A binder at this site had to fit a surface of helix, strand and loop on which charged and polar groups lay among aliphatic side chains. Covering such a surface displaces water, so buried polar groups need new partners. The target was a MobA-like NTP transferase domain-containing protein from Actinomycetota, and the binder was a nanobody, numbered here sequentially along its chain.

Target sequence: MRRRGYVLAGGNSRRMGVDKAFLRVSSQSAVERQCQLLQEICPDGVFIVGRNKELFESQPWVHLEDQDGGQGPLDGIATALNHAQEGIAFILAVDLFTVTKDDFDALYLAMSQSQADVVYAYSTDDKQIEVNQPLCSAWRVSSTSDIVNRSLAAGERKVSQVVQTLETMRVLVPFSHLANVNSPEDFSRLKS

Starting nanobody: DVQLVESGGGVVQPGGSLRLSCVASGYTVSKLFMGWYRQAPGKEREKVAHISTLGGTGYADSAKGRFTISRDESKNTVYLQMNSLRPEDTAAYYCRASIQGTPDAYWGQGTLVTVSS

Predicted complex (target, then binder):
């Protein structure tokens, strides 16, 4: 079964930040780290998905632009699924800096041993609240691409809403692997 | 300890209809991702239809427009209404349930559907 990796580097650029050079270097380093991680897992290719191709023109990985100008991570996932056409698409948000190869190996194992449409990482924070990370995930392309495209056409933008319509499994990872999202409170808000 | 019991299979003429039932026990059916699969002789088991915990449904191309999955929470039961049946629909039909976000998944024992003239 084919395995392709997609780093979601989309979202609006904040080019008007305090330091343009720092922003550019930080984004390039983050994408490079994530692509190198996925190369260890995805023999059939690793791709950068997003609107900011000029930030990544010097990178050796192929850049894919979002279908409708990249209005959120669901657009990035649709782009990935449509590009992959078959097999398993691995999704990794660029800002999840502490995710490991072992986490993705566990996602792959769960996908290969099940009928799940999507397998994604989860953990519990120090308050025992579950934190789901659908942007660290494996997607069965043949069973998800049509549903994701129809959901976008119907105006849905939230990954969590689409995932609720699919057969899912979760893989427990250490909370520290998900800690680079803004805060534990932000993780908790994503669950509710 | 979810258990699934299918019923409603039988022999029917081409163009006929059957309604399959899957009664769940040990868990509330509205909290399960439920589906119907089928396996024809000599073929791999394939998904036919599903109903999510939110009530959203999906169908394989071979079933679209002919089959309808539905859920009756008061009877803890999922149905597959099969209309305009064809000989190629002949298979063992299996109910599947999964607890979302977990590795827990369950199969029924199956019910046989034969479409022959």
């Amino acid at each position: 079964m084919r395995r392709r990796g997609y780093v979601l580097a989309g979202g609006n650029s904040r080019r008007m930040g305090v330091d343009k050079a720092f922003l550019r270097v930080s984004s390039q380093s983050a994408v490079e780290r994530q692509c190198q991680l996925l190369q260890e897992i995805c023999p059939d290719g690793v791709f950068i998905v997003g609107r900011n191709k000029e930030l990544f023109e010097s990178q050796p990985w192929v850049h894919l632009e979002d279908q409708d100008g990249g209005q959120g991570p669901l657009d990035g996932i649709a782009t990935a699924l449509n590009h992959a056409q078959e097999g398993i698409a691995f999704i990794l948000a660029v800002d999840l800096f502490t995710v490991t190869k072992d986490d993705f190996d566990a996602l792959y194992l769960a996908m290969s041993q099940s009928q799940a449409d999507v397998v994604y990482a989860y953990s519990t924070d120090d308050k025992q609240i579950e934190v789901n990370q659908p942007l660290c995930s494996a997607w069965r392309v043949s069973s998800t691409s049509d549903i994701v495209n129809r959901s976008l056409a119907a105006g849905e933008r939230k990954v969590s809403q689409v995932v609720q319509t699919l057969e899912t499994m979760r893989v427990l990872v250490p909370f520290s692997h998900l800690a680079n999202v803004n805060s534990p409170e932000d993780f908790s808000r994503l669950k509710s | 300890d979810v258990q699934l019991v299918e019923s409603g299979g039988g022999v029917v003429q081409p163009g006929g209809s059957l309604r399959l039932s899957c009664v769940a026990s040990g868990y509330t059916v509205s909290k399960l991702f439920m589906g119907w699969y089928r396996q024809a002789p000599g073929k791999e088991r394939e998904k036919v239809a599903h109903i999510s915990t939110l009530g959203g449904t999906g169908y394989a191309d071979s079933a679209k427009g002919r089959f309808t999955i539905s859920r009756d929470e008061s009877k803890n039961t999922v149905y597959l209404q099969m209309n305009s049946l064809r000989p190629e629909d002949t298979a063992a039909y299996y109910c599947r349930a999964s607890i979302q976000g977990t590795p827990d998944a369950y199969w029924g024992q199956g019910t046989l559907v034969t479409v022959s003239s």

Every structure and outcome below came from prediction, and no binding was measured. Each mutant was compared with the parent sequence, meaning the best design up to that point.

## Mutant 1: F33R+G101D

F33R+G101D was probably a much worse binder, according to the prediction. F33 in CDR1 had rested against target L166 and E167, while G101 in CDR3 had formed backbone hydrogen bonds with target T168 and R170. The mutant could not be placed reliably, perhaps because these close contacts left little room for charged side chains.

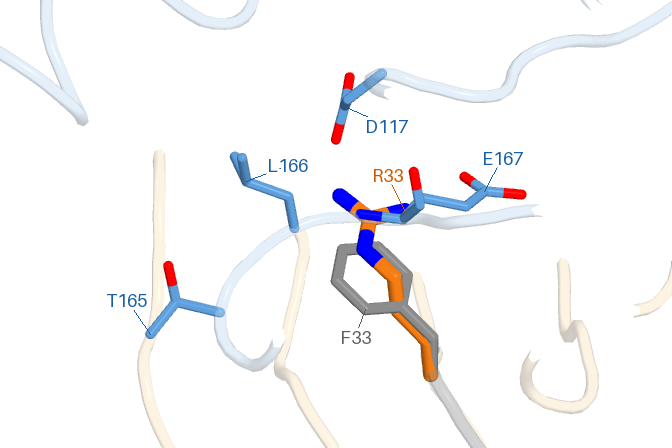
F33R laid onto the parent pose near target L166 and E167, with the old side chain gray, the new one orange and target residues blue. Throughout, dashed lines are the polar contacts of just the one model drawn; the description keeps to bonds found in a majority of the models.

## Mutant 2: S52E+R96M

As a result of S52E+R96M, much predicted affinity was lost. S52 in CDR2 had touched target T165, and R96 in CDR3 had met target Q115 and formed a salt bridge with E167. No trustworthy complex emerged. Methionine cannot form that bridge, and glutamate may have crowded T165.

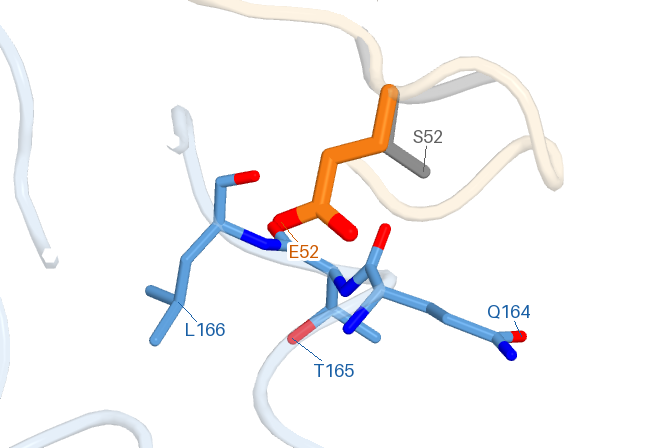
S52E laid onto the parent pose near target Q164, T165 and L166.

## Mutant 3: L54P+P103R

Introducing L54P+P103R raised the predicted affinity. In CDR3, P103 had only grazed target M169, whereas arginine lay against it, plausibly through its long aliphatic stem. In CDR2, proline made less contact with target Q164 than leucine had, though it may have stiffened the loop. Both mutations entered the parent sequence.

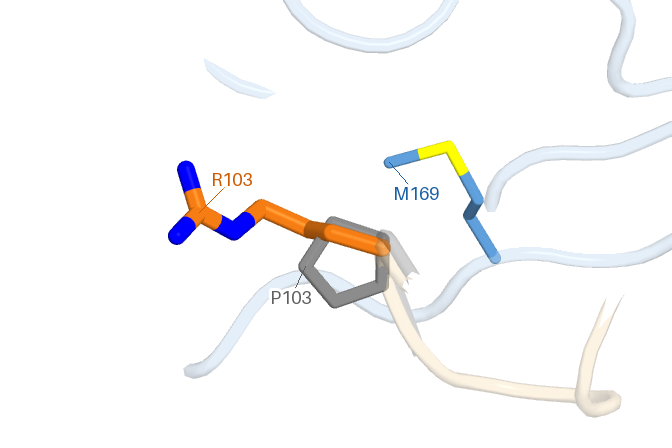
P103R beside target M169.

## Mutant 4: I99R+R103D

Where I99R+R103D was made, modelled affinity slipped. The faint contact of I99 in CDR3 with target T168 disappeared, and D103 scarcely reached target M169. Aspartate was probably too short and polar to cover the methionine. The parent sequence was retained.

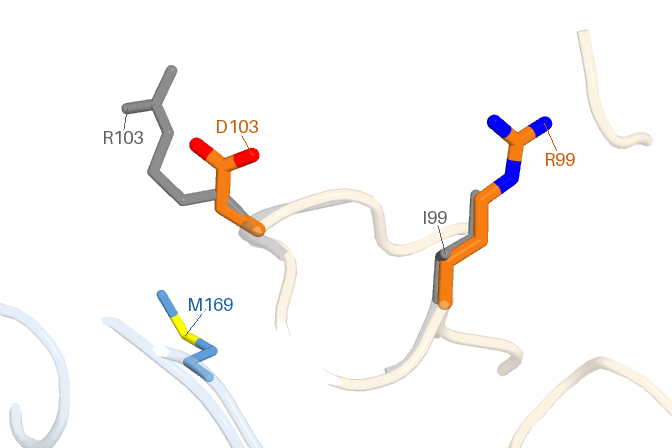
R103D and I99R, with target M169.

## Mutant 5: G56D+G58Y

Predicted affinity for G56D+G58Y went up. Neither CDR2 glycine had made a lasting contact, but D56 now met target T165 and Y58 lay against the helical target residue I147. Filling unused space, particularly with a ring beside an aliphatic group, plausibly enlarged the interface. Both mutations were carried forward.

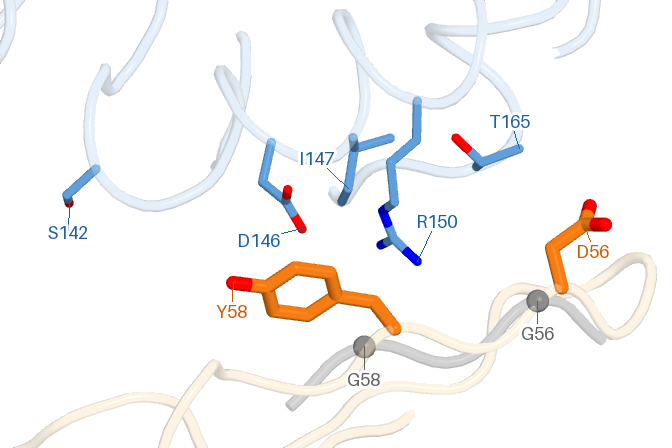
G58Y and G56D with target D146, I147, R150 and T165.

## Mutant 6: Y58F+G101T

Y58F+G101T severely impaired predicted binding. F58 still covered target I147 and also reached S143. T101, however, lost the backbone hydrogen bonds to target T168 and R170, and binder S98 no longer nestled against target E167. The likelier cause was the branched threonine disturbing a close backbone approach that glycine had allowed.

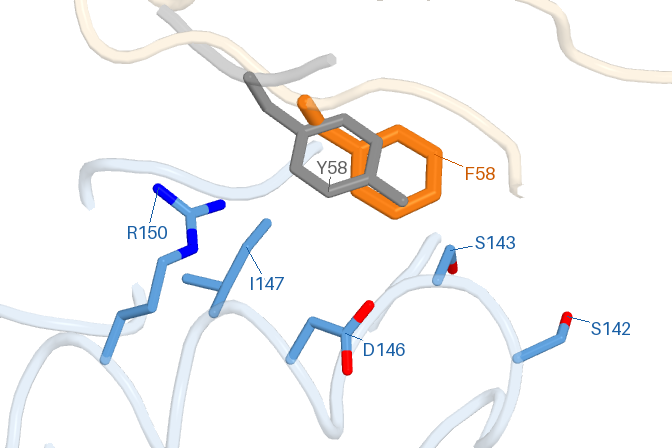
Y58F with target S143, D146 and I147.

## Mutant 7: R96T+R103D

R96T+R103D was computed to be a far weaker binder. It removed the arginine that paired with target E167 and the one that covered target M169, and its position on the target became uncertain. R103D had been less damaging in mutant 4, which implicated the change at position 96.

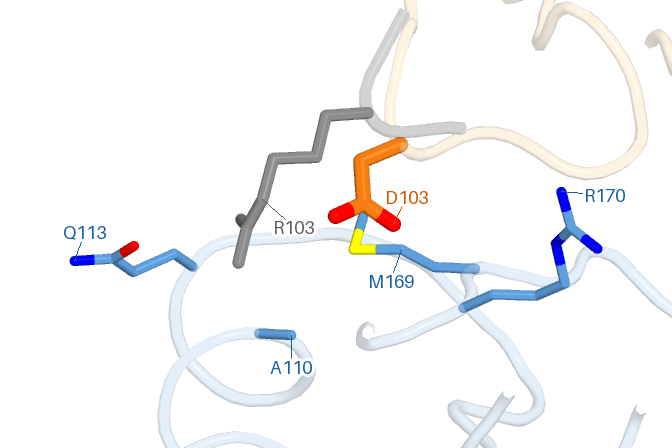
R103D laid onto the parent pose near target M169 and R170.

## Mutant 8: S52A+T53V

With S52A+T53V, predicted affinity was gained. A52 touched target T165 as serine had, and its CDR2 neighbour at position 53 made no persistent contact before or after. The contacts therefore did not explain the gain, although a hydroxyl-free side chain may be easier to bury beside T165. Both mutations joined the parent sequence.

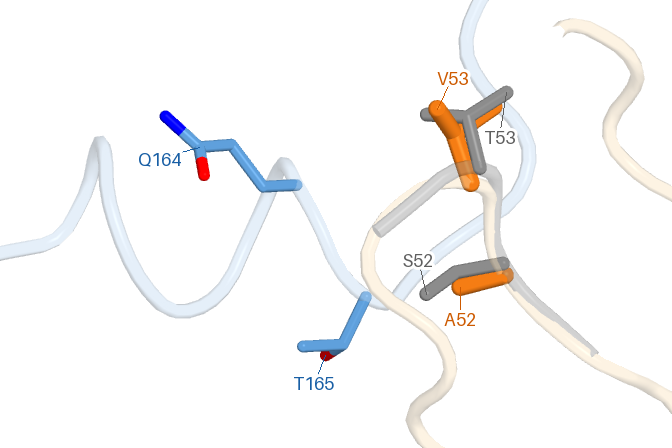
S52A and T53V near target Q164 and T165.

## Mutant 9: F33W+T102A

Introducing F33W+T102A lowered the modelled affinity. W33 retained target L166 and E167, and position 102 in CDR3 still brushed target T168 and M169. Binder Y59 and D61 gained polar contacts with target R150, but the K47 salt bridge to target D117, the Q100 contact with target E167 and a G101 hydrogen bond to target R170 were lost. The larger ring may have shifted the binder.

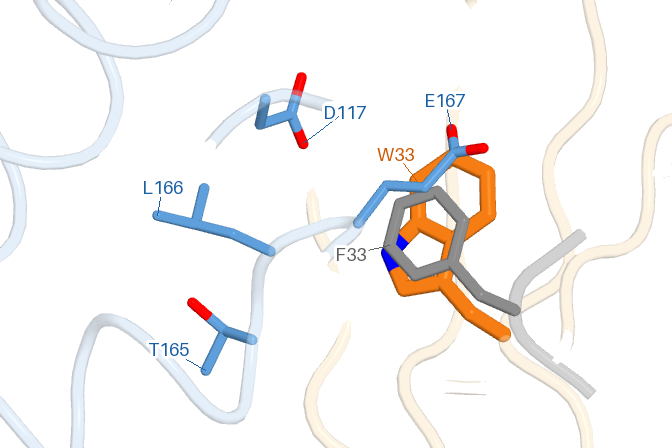
F33W with target D117, L166 and E167.

## Mutant 10: F33V+Q100L

Where F33V+Q100L was made, predicted affinity fell steeply. The ring against target L166 and E167 was removed, as was the CDR3 amide that had hydrogen-bonded to the backbone of target L166 and T168. Leucine cannot replace those bonds, but with no dependable structure the two effects remained inseparable.

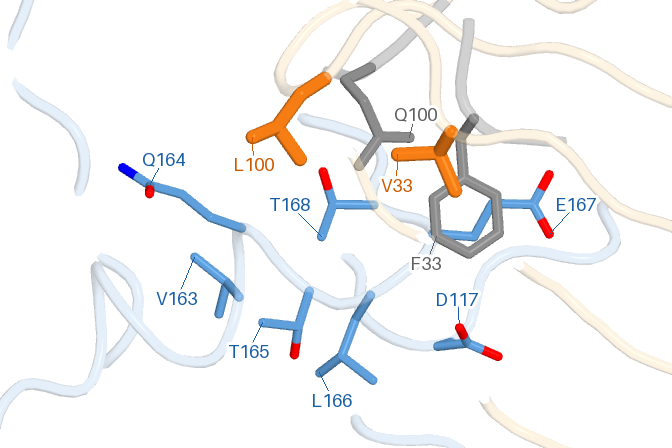
Q100L and F33V with target L166, E167 and T168.

## Mutant 11: A52S+D56F

Predicted affinity for A52S+D56F went down. Both positions still contacted target T165, and binder Q100 even gained a hydrogen bond to target T168, so the contacts offered no clear explanation. The result was consistent with the preference for alanine suggested by mutant 8, although F56 could equally have been responsible.

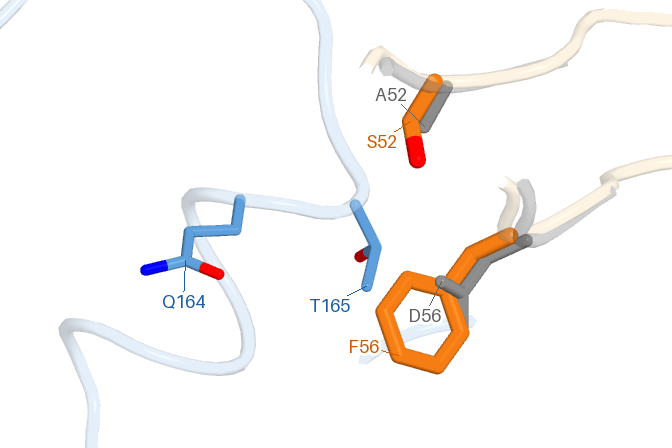
A52S and D56F beside target Q164 and T165.

## Mutant 12: F33T+R103W

F33T+R103W greatly weakened binding in the prediction. W103 reached target A110 as well as M169, and binder Y58 gained target S143. Yet T33 kept only target E167, losing L166, and binder Q100 came away from E167. Added surface elsewhere apparently could not replace the phenyl ring.

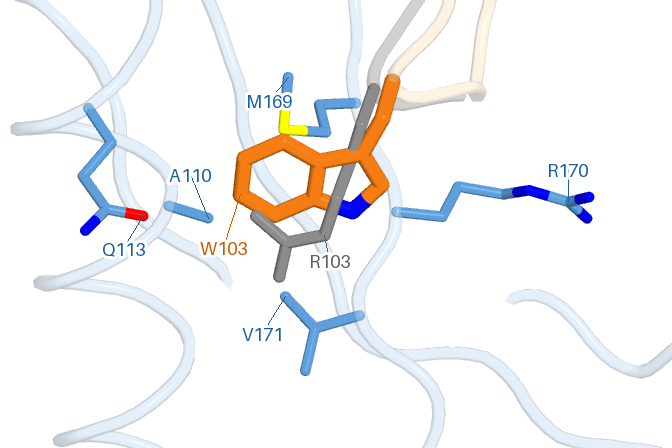
R103W with target A110 and M169.

## Mutant 13: P54I+R96K

P54I+R96K was predicted to be a much poorer binder. I54 touched target Q164, as proline did in the current parent sequence. K96 preserved the salt bridge with target E167 but lost Q115, and binder Q100 lost its contact with E167. Positive charge alone seemed insufficient without the broad guanidinium group of arginine.

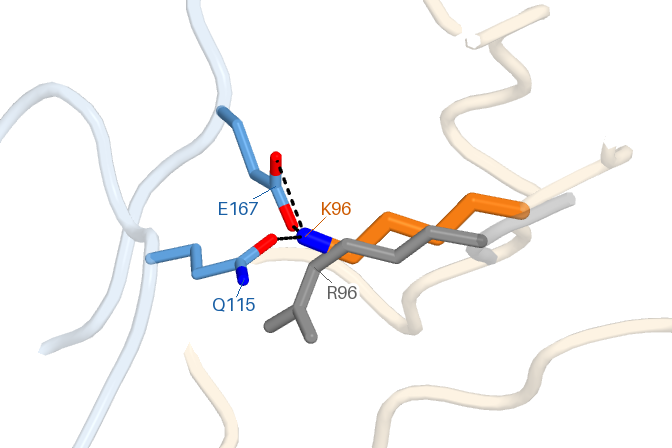
R96K with target Q115 and E167.

## Mutant 14: G101E+T102I

As a result of G101E+T102I, computed affinity was lost. Neither new residue stayed in contact with the target, and the backbone bonds from position 101 to target T168 and R170 vanished. Binder Q100 also lost target E167 and its bond to the T168 backbone. As with threonine, a side chain at position 101 appeared to disrupt the pairing.

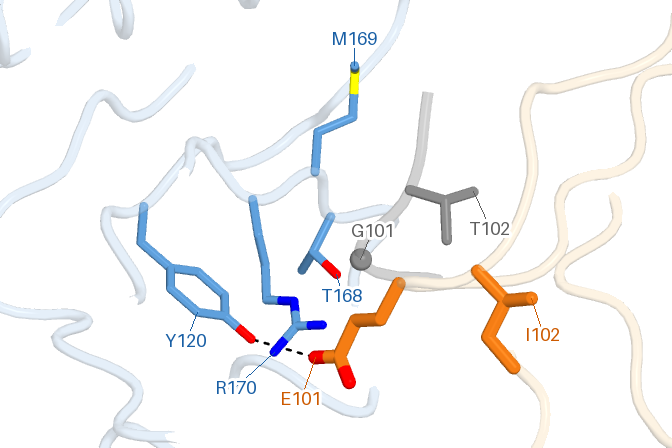
G101E and T102I near target T168, M169 and R170.

## Mutant 15: T57Q+R96K

Introducing T57Q+R96K reduced the predicted affinity. Position 57 in CDR2 gave up a marginal contact with target R150. K96 again kept target E167 but lost Q115, and binder Q100 again parted from E167. This repetition pointed to lysine, while the steeper fall in mutant 13 suggested an added cost from P54I.

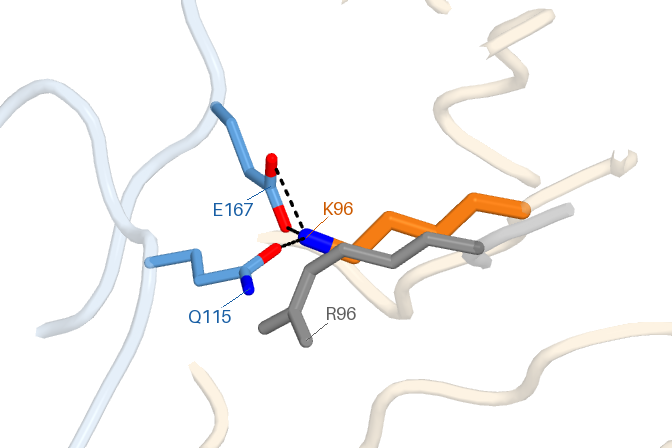
R96K with target Q115 and E167.

## Mutant 16: P54L+D56I

Where P54L+D56I was made, modelled affinity declined. L54 only skimmed target Q164, while I56 stayed against target T165. Binder Y58 gained a hydrogen bond to target D146, and Y59 and D61 engaged target R150, but Q100 lost target E167. As in mutant 9, new bonds to the helix did not appear to compensate.

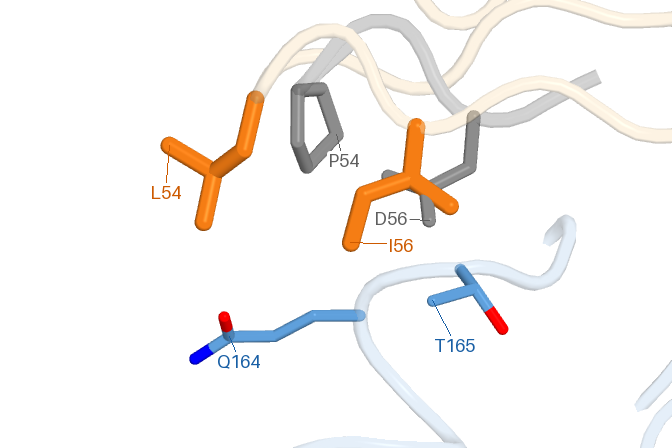
D56I and P54L beside target Q164 and T165.

## Mutant 17: F33L+R103L

Predicted affinity for F33L+R103L went down sharply. The leucines preserved the contacts with target L166, E167 and M169, and binder Y58 gained target S143. Binder Q100, however, moved from target E167 and the T168 backbone towards V163 and Q164. The flat ring at position 33 may have helped hold CDR3 in place.

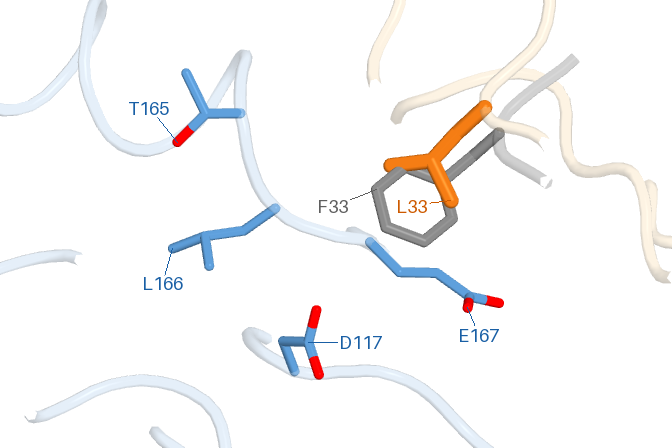
F33L with target L166 and E167.

## Mutant 18: H50K+T102F

H50K+T102F strongly impaired predicted binding. H50 in CDR2 had hydrogen-bonded to the backbone of target T165, and T102 had lain at the edge of target T168 and M169. The mutant had no reliable placement, so a buried lysine charge and a bulky ring beside G101 both remained possible causes.

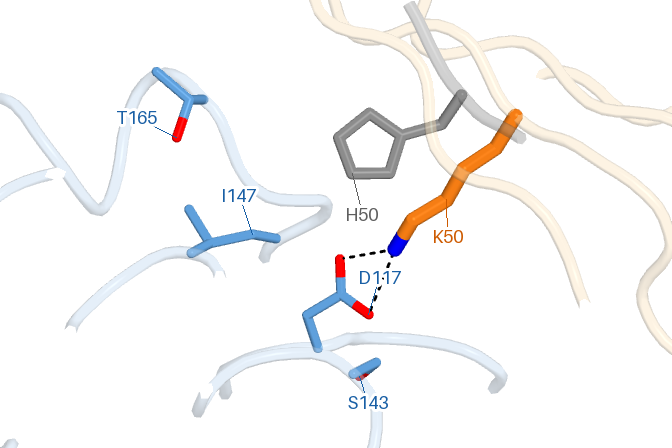
H50K with target D117, I147 and T165.

## What the predictions favored

The best design was mutant 8, which carried S52A+T53V+L54P+G56D+G58Y+P103R. It had a confidently modelled interface and was predicted to bind far better than the starting nanobody.

Final nanobody: DVQLVESGGGVVQPGGSLRLSCVASGYTVSKLFMGWYRQAPGKEREKVAHIAVPGDTYYADSAKGRFTISRDESKNTVYLQMNSLRPEDTAAYYCRASIQGTRDAYWGQGTLVTVSS

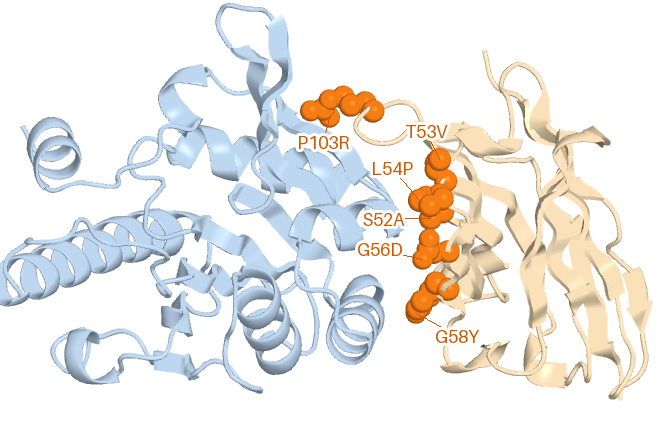
The final complex, with the target pale blue, the binder pale orange and side chains differing from the start as orange spheres.

Because mutations were always paired, individual preferences remained inferences. The predictions favored an interface centred on target Q164 to R170. In the binder, this called for a phenyl ring at position 33 against target L166 and E167, arginine at 96 spanning target Q115 and E167, and glycine at 101 for backbone pairing with target T168 and R170. H50, S98 and Q100 supplied further hydrogen bonds, while framework Y37 and W107 met target Q115, and K47 and K64 paired with target D117 and D146, respectively.

Around this core, the predictions favored alanine at 52 and aspartate at 56 beside target T165, proline at 54 by target Q164, an aromatic ring at 58 on target I147, and arginine at 103 along target M169. They disfavored any tested replacement of F33, R96 or G101, large hydrophobic residues at 54 or 56, aspartate at 103, and peripheral contacts gained at the expense of the hold of CDR3 on target E167 and the adjoining strand.